The target is a bacterial DUF7660 domain-containing protein, or possibly one domain of it: MNLQDQIGEIDSKERLADLVAALLDDLVRNPQEWENVSLEGFLAAMEAWIRDMDGYYKNAGQPIPDMPTWRTLADILLAARVYE

The starting design is a helical minibinder of 94 residues: SREELWEELRRAAREAFRFVRRVAGGERHAALYPKILALSKAFRDGDAERYEEIAEELFDDWREAVEEGNPEAVEELDEKRAEVRELIERIRAA

Structure prediction before any mutation:
């Protein structure tokens, strides 16, 4: 199942932790699906997304997060797999 | 080989991603993330027709962003688009 499709249900720290566990499993099982497989690359992608992400929310017609939510953190983690 | 052509296409597309982020700005680039994900899925599926459809939409959006942000770079974007189109055509003919 596509992890991206499940992001809308991340509304607690427990669900975020479950997502992180699923990301770890996905990295182990499907590394070819990730562009950023090294820690250095993943962190660089996280930085880039965090700087750019307002554009994503604006285009989706969503409020730009003033305060990060559990969902905001999930978005960052999912994007860091492929963003550059 | 067909696999080699897909890898060349992947590299050309990734270079276009980096180019657009650099010349049009990160917010315009991040706005298009859903289409970038869809393109990546078409690549993994080996679906050249779907890949072409998404790529054309993406390059149209990129051209608008580049023209607004750095119009001097539009010619270089068009060159990258031509490279992507040629690779797709070769994959479909293979």
């Amino acid at each position: 199942m596509n992890l991206q499709d499940q992001i809308g249900e991340i509304d607690s720290k427990e669900r975020l932790a479950d997502l992180v566990a699923a990301l770890l499993d996905d990295l182990v099982r499907n590394p070819q699906e990730w562009e950023n497989v090294s820690l250095e690359g993943f962190l660089a992608a996280m930085e880039a997304w965090i700087r750019d992400m307002d554009g994503y929310y604006k285009n989706a017609g969503q409020p730009i997060p003033d305060m990060p939510t559990w969902r905001t953190l999930a978005d960052i983690l999912l994007a860091a797999r492929v963003y550059e | 080989s067909r696999e080699e052509l897909w890898e060349e296409l992947r590299r050309a597309a990734r270079e276009a991603f980096r180019f657009v982020r650099r010349v049009a700005g990160g917010e315009r680039h991040a706005a298009l993330y859903p289409k970038i994900l869809a393109l990546s899925k078409a690549f993994r599926d080996g679906d050249a027709e779907r890949y072409e459809e998404i790529a054309e939409e993406l390059f149209d959006d990129w051209r608008e962003a580049v023209e607004e942000g750095n119009p001097e770079a539009v010619e270089e974007l068009d060159e990258k688009r031509a490279e992507v189109r040629e690779l797709i055509e070769r994959i479909r003919a293979a």

The site on the target is mostly helical. It combines nonpolar and aromatic side chains (Trp49, Tyr56, Ala79, Val82 and Tyr83) with acidic ones (Glu33, Asp52 and Asp54 in helices, Glu35 and Glu84 in loops). Helix 1 of the binder offers arginines to Glu35, Glu84 and Asp52, while helix 2 lies against the nonpolar surface. Every structure and binding outcome described here comes from prediction, and none has been measured.

## Candidate 1: G26W

G26W, in binder helix 2, is computed to be strongly unfavorable compared with the start. Gly26 only grazes the target's Asp52 and Tyr83, and with tryptophan there the binder cannot be placed reliably. The large ring probably lacks room, or the backbone may need glycine's flexibility.

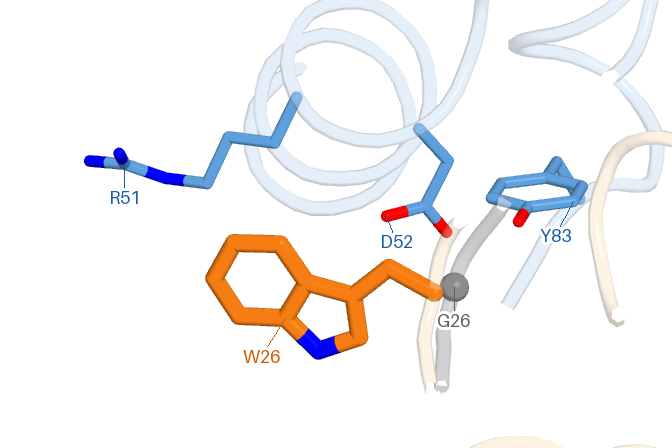
G26W near target Arg51, Asp52 and Tyr83, with the old residue in gray, the new one in orange and the target's residues in blue. These views use one predicted model apiece and draw its polar contacts as dashes; the discussion ignores those that don't recur across predictions.

## Candidate 2: E27H and A30Y

Together, E27H and A30Y come out far behind in the prediction. In helix 2, Glu27 pairs with target Lys58, and Ala30 fits against target Asp52 and Tyr83. The candidate has no dependable bound structure. Crowding by the tyrosine is plausible, but the two effects cannot be separated.

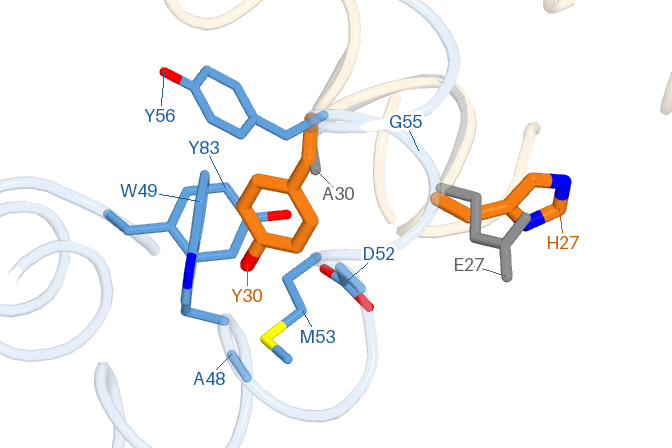
A30Y and E27H laid onto the earlier design's pose, among target residues including Trp49, Asp52, Tyr56 and Tyr83.

## Candidate 3: R44G

R44G is computed to be strongly favorable and becomes the best design so far. Arg44, in helix 2, forms a salt bridge with target Glu33, whereas glycine only brushes Gln32 and Glu33. Elsewhere, binder Phe17 and Arg21 gain packing against target Glu84 and Ala48 respectively, and the Gly26 backbone gains a hydrogen bond to target Tyr83. Removing the long side chain may let the whole binder settle better, outweighing the lost charge pair.

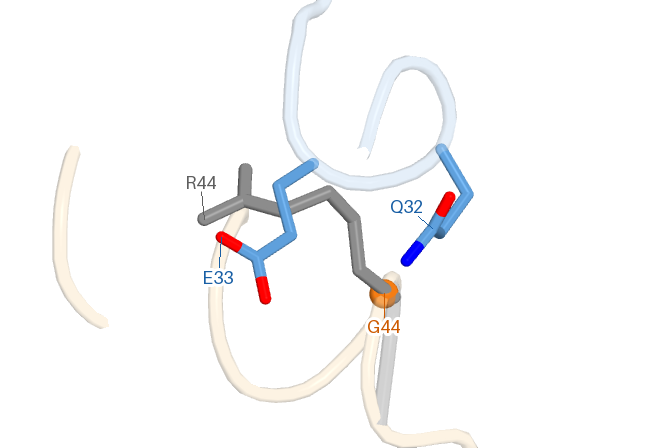
R44G beside target Gln32 and Glu33, with the old binder laid onto the new pose.

## Candidate 4: R21F and G26S

R21F with G26S comes out far behind the R44G design in the prediction. Arg21, in helix 1, rests on target Ala48 and pairs with Asp52, while Gly26 bonds through its backbone to target Tyr83. No reliable complex emerges after the change. Phenylalanine cannot form the salt bridge, and even serine may crowd position 26, so either could be responsible.

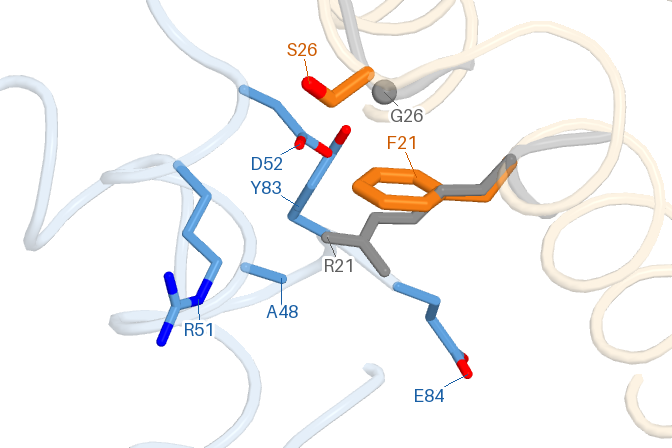
R21F and G26S laid onto the earlier design's pose, near target Ala48, Asp52 and Tyr83.

## Candidate 5: P34I

P34I is computed to be neutral and is not kept. Both proline and isoleucine lie against target Tyr56 from helix 2, which suggests that either nonpolar side chain covers the ring adequately.

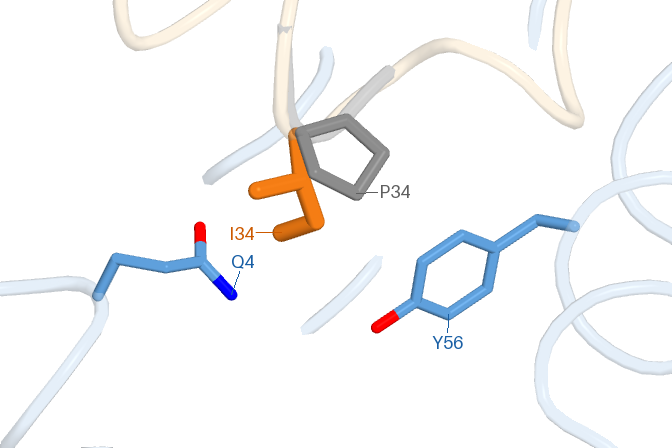
P34I with target Gln4 and Tyr56.

## Candidate 6: R10Y

The prediction puts R10Y far behind. Arg10, in helix 1, forms a salt bridge with target Glu35 and a hydrogen bond to the Gln32 backbone. With tyrosine, the binder's placement becomes uncertain. A rigid, uncharged ring seems a poor substitute for a flexible cation beside this acidic loop.

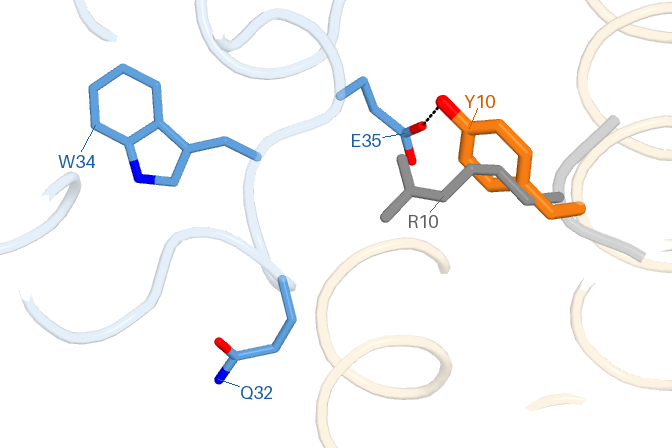
R10Y with target Gln32, Trp34 and Glu35.

## Candidate 7: R14G and Y33F

The pair R14G and Y33F is computed to be unfavorable. Arg14, in helix 1, bridges target Glu35 and Glu84, while glycine hardly reaches Glu84. In helix 2, Phe33 keeps the tyrosine's packing against target Trp49, Tyr56, Ala79 and Val82, but without the hydroxyl it loses the hydrogen bond and packing with Gln4. Binder Ala30 also loses a backbone hydrogen bond to target Tyr83, and binder Leu37 leaves target Val82. Either substitution, or both, could explain the decline.

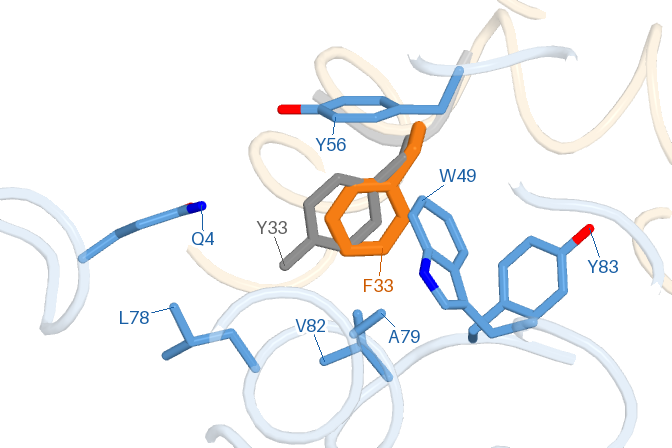
Y33F among target residues including Gln4, Trp49, Tyr56 and Val82.

## Candidate 8: E27R

E27R comes out level in the prediction and is not carried forward. Binder Glu27 pairs with target Lys58 but sits near the like charge of Asp54. Arginine pairs with Asp54 instead and still rests on Gly55. With both charges nearby on the target, the reversal apparently trades one partner for another.

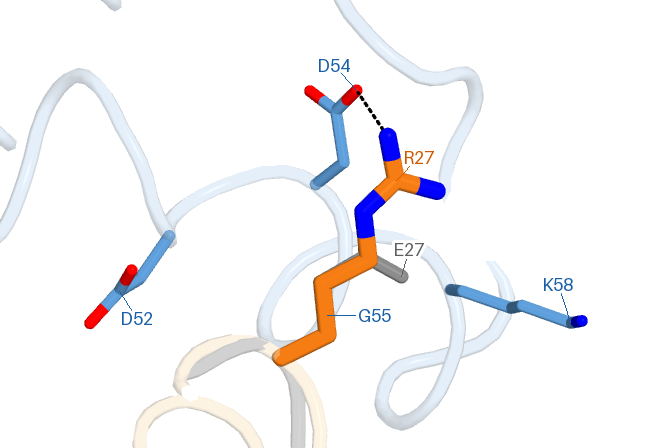
E27R with target Asp52, Asp54, Gly55 and Lys58.

## Candidate 9: H29L and S40A

H29L and S40A, both in helix 2, are computed to be neutral together, so the R44G design stays. Leu29 keeps the packing against target Tyr83, and Ala40 keeps that against Val82. Binder Ile36 gains contact with Tyr83, while binder Arg14 and Pro34 lose target Glu84 and Tyr56 respectively. These shifts may roughly cancel.

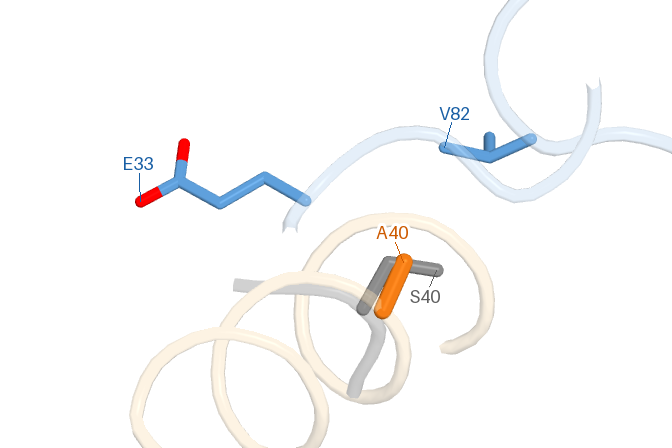
S40A beside target Glu33 and Val82.

## Candidate 10: R10Q

R10Q comes out behind in the prediction. Glutamine hydrogen-bonds to target Glu35 but gives up arginine's salt bridge and its bond to the Gln32 backbone. New hydrogen bonds from binder His29 to target Tyr83 and from binder Ser40 to Glu35 do not make up the difference. Taken with R10Y, this suggests that position 10 benefits from positive charge and reach.

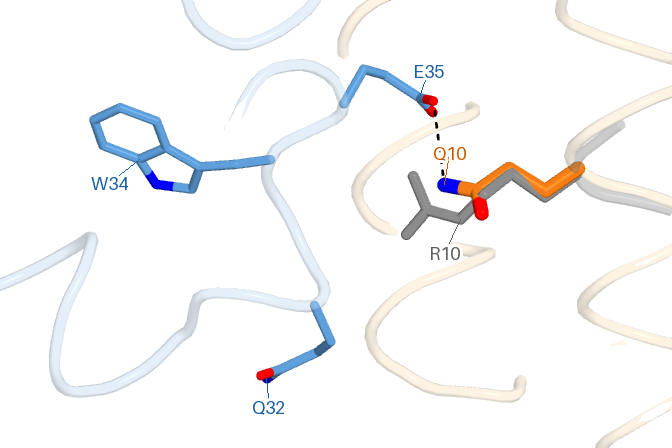
R10Q near target Gln32, Trp34 and Glu35.

## Candidate 11: R11E and L32Y

With R11E and L32Y, the prediction is essentially unchanged, and neither is kept. Position 11 in helix 1 and position 32 in helix 2 make no lasting contact with the target before or after, which probably explains their tolerance of a charge reversal and a larger ring.

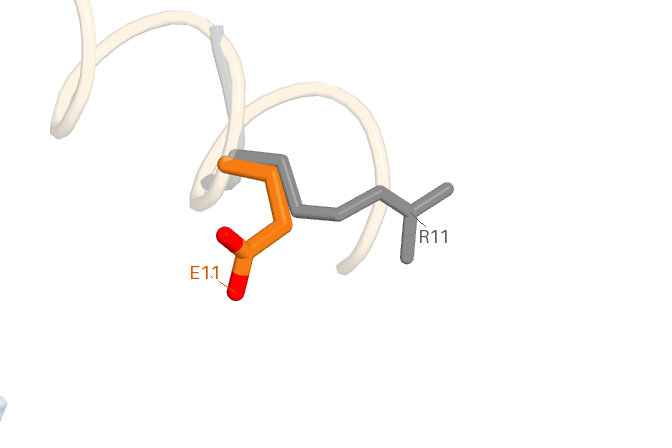
R11E, with no target residue close enough to be drawn.

## Candidate 12: R21E and A31L

Combining R21E with A31L is computed to be strongly unfavorable. Binder Arg21 pairs with target Asp52, and Ala31 in helix 2 touches target Asn59 and bonds to it through the backbone. The candidate yields no trustworthy complex. Repulsion between Glu21 and Asp52 is a reasonable inference, though leucine's bulk may also contribute.

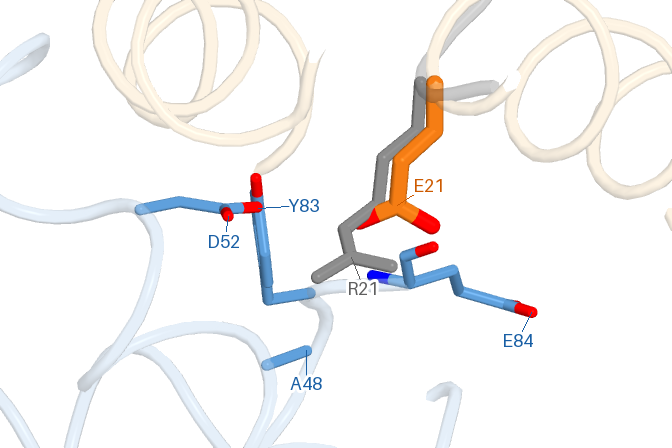
R21E laid onto the earlier design's pose, near target Ala48, Asp52, Tyr83 and Glu84.

## Candidate 13: E27T

E27T is computed to be neutral and is set aside. Threonine rests against target Asp52, giving up both glutamate's attraction to Lys58 and its repulsion from Asp54. Since acidic, basic and uncharged residues fare alike, charge at binder position 27 seems to matter little.

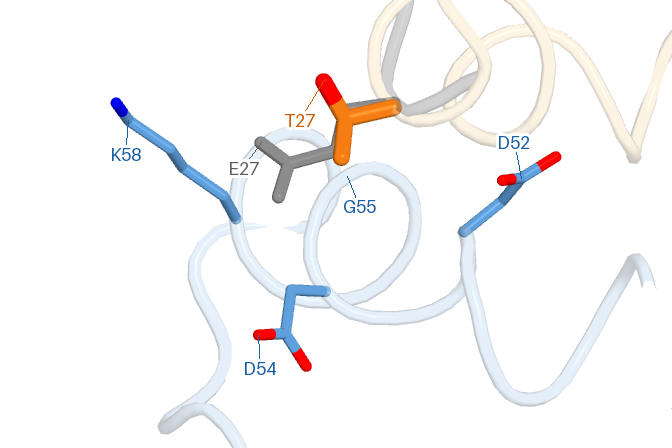
E27T with target Asp52, Asp54, Gly55 and Lys58.

## Candidate 14: G26I

G26I comes out far behind in the prediction. Binder Gly26 approaches closely enough to bond its backbone to target Tyr83, but with isoleucine no convincing bound arrangement is found. As with tryptophan, the side chain probably blocks that approach or strains the backbone.

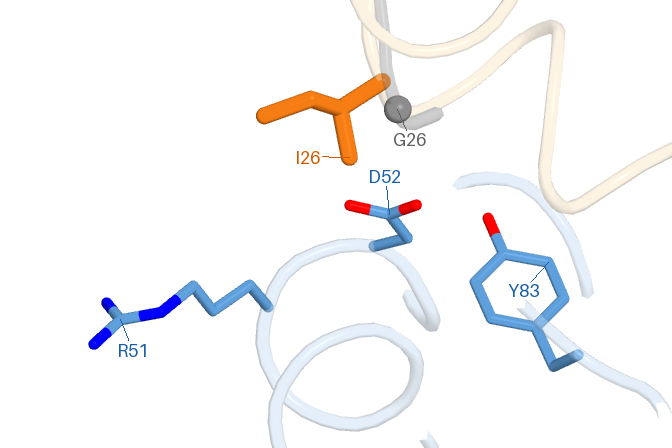
G26I near target Arg51, Asp52 and Tyr83.

## Candidate 15: E27R and L37A

E27R with L37A is computed to be unfavorable. Arg27 again pairs with target Asp54. Leu37, in helix 2, covers target Gln4 and Val82, whereas alanine scarcely reaches Val82. Target Tyr83 gains packing from binder Arg21 but loses its bond to the Ala30 backbone. Because E27R alone is neutral, the missing leucine bulk is the likelier cause.

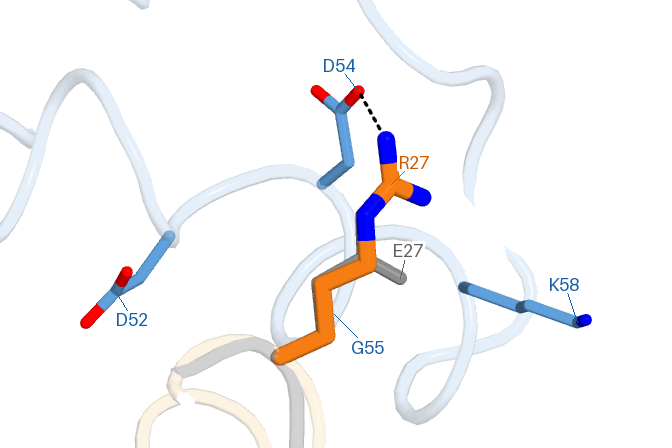
E27R beside target Asp52, Asp54, Gly55 and Lys58.

## Candidate 16: F17R

F17R comes out ahead in the prediction and joins R44G in the best design so far. Phe17, in helix 1, lies against target Glu84. Arginine keeps that contact and adds packing and a salt bridge with Glu35. Binder Arg18 now packs against Glu84 as Arg14 lets go of it, and binder Ser40 bonds to the target's Glu33 backbone. A cation plausibly suits these acidic loops better than an aromatic ring does.

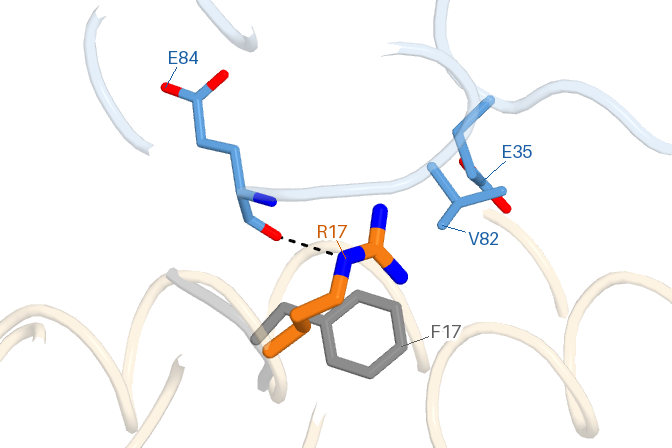
F17R with target Glu35, Val82 and Glu84.

## Candidate 17: H29L and W62M

H29L with W62M is computed to be favorable, and both are carried forward. Binder His29 touches target Tyr83, while leucine reaches Glu84 as well. Position 62, in helix 3, has no persistent target contact as either residue. Contacts along helix 1 also shift: Arg14 gains hydrogen bonds to target Asn36 and the Glu35 backbone, Arg10 exchanges a bond to the Trp34 backbone for packing on Glu35, and Arg17 stops packing there. Neither substitution can take sole credit, particularly as H29L brings no gain when paired with S40A.

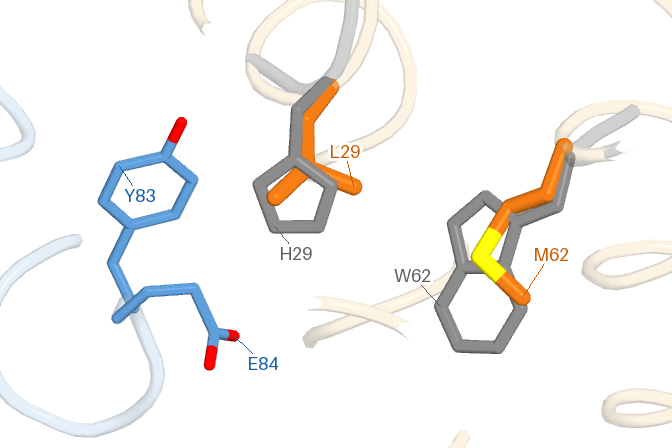
H29L and W62M, with target Tyr83 and Glu84.

## Candidate 18: R21W and Y33I

The prediction places R21W with Y33I far behind. Trp21 hydrogen-bonds to target Asp52 but lacks arginine's salt bridge and its packing against Ala48 and Glu84. Ile33 still meets target Trp49, Tyr56 and Ala79 but loses Gln4 and Val82. Despite some gains elsewhere, binder Ser40 also leaves Val82, and binder Lys41 loses its salt bridge to target Glu33. Both the lost charge and the smaller side chain at 33 may matter.

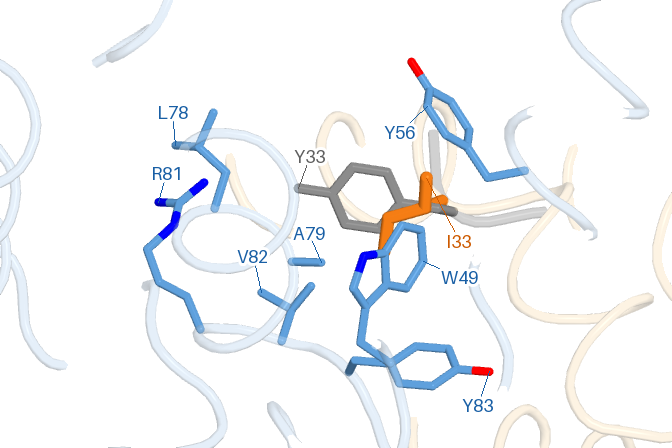
Y33I among target residues including Trp49, Tyr56, Ala79 and Val82.

## Candidate 19: S40A

On its own, S40A comes out level in the prediction and is not kept. Alanine loses serine's hydrogen bond to the target's Glu33 backbone but stays against Val82, and binder Ile36 gains contact with target Tyr83. The hydroxyl appears dispensable.

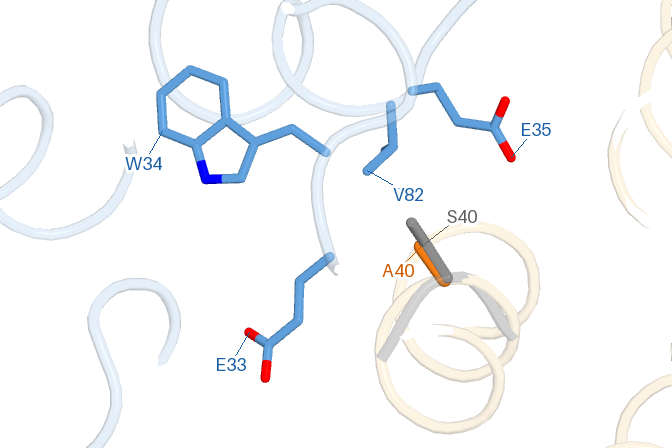
S40A with target Glu33, Trp34, Glu35 and Val82.

## The overall best design

Candidate 17, carrying F17R, H29L, R44G and W62M, is the best overall and comes out far ahead of the start, with a confidently predicted interface: SREELWEELRRAAREARRFVRRVAGGERLAALYPKILALSKAFGDGDAERYEEIAEELFDDMREAVEEGNPEAVEELDEKRAEVRELIERIRAA

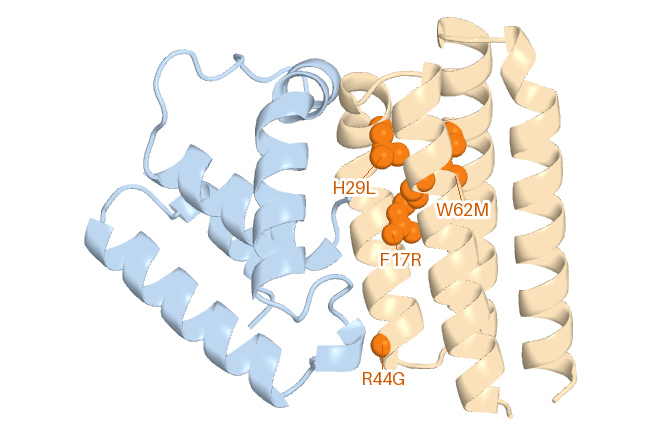
The whole final complex, with the target in pale blue, the binder in pale orange and the side chains that differ from the start as orange spheres.

## What this target wants from a binder

Along binder helix 1, the predictions favor long, positively charged side chains. Arginines at 10, 14, 17 and 18 face the target loops bearing Glu35 and Glu84, and Arg21 pairs with target Asp52. Single substitutions support arginine at 10 and 17. The evidence at 14 and 21 comes from paired changes, and at 18 from contacts alone.

Along helix 2, they favor a close nonpolar fit. Tyr33 lies on target Trp49, Tyr56, Ala79 and Val82 while hydrogen-bonding to Gln4, and Leu37 covers Gln4 and Val82. Candidates that trim either residue fall behind, as do those that enlarge Ala30 or Ala31, although each carries a second substitution. Glycine is preferred at 26, next to target Tyr83, and does far better than arginine at 44. Leucine is accommodated at 29, and positions 27, 34 and 40 allow some variation, as do the noncontacting 11 and 32.

The predictions argue against bulk where the binder approaches closely, against removing positive charge from the contacting face of helix 1, and against keeping a salt bridge merely because it is there, as position 44 shows.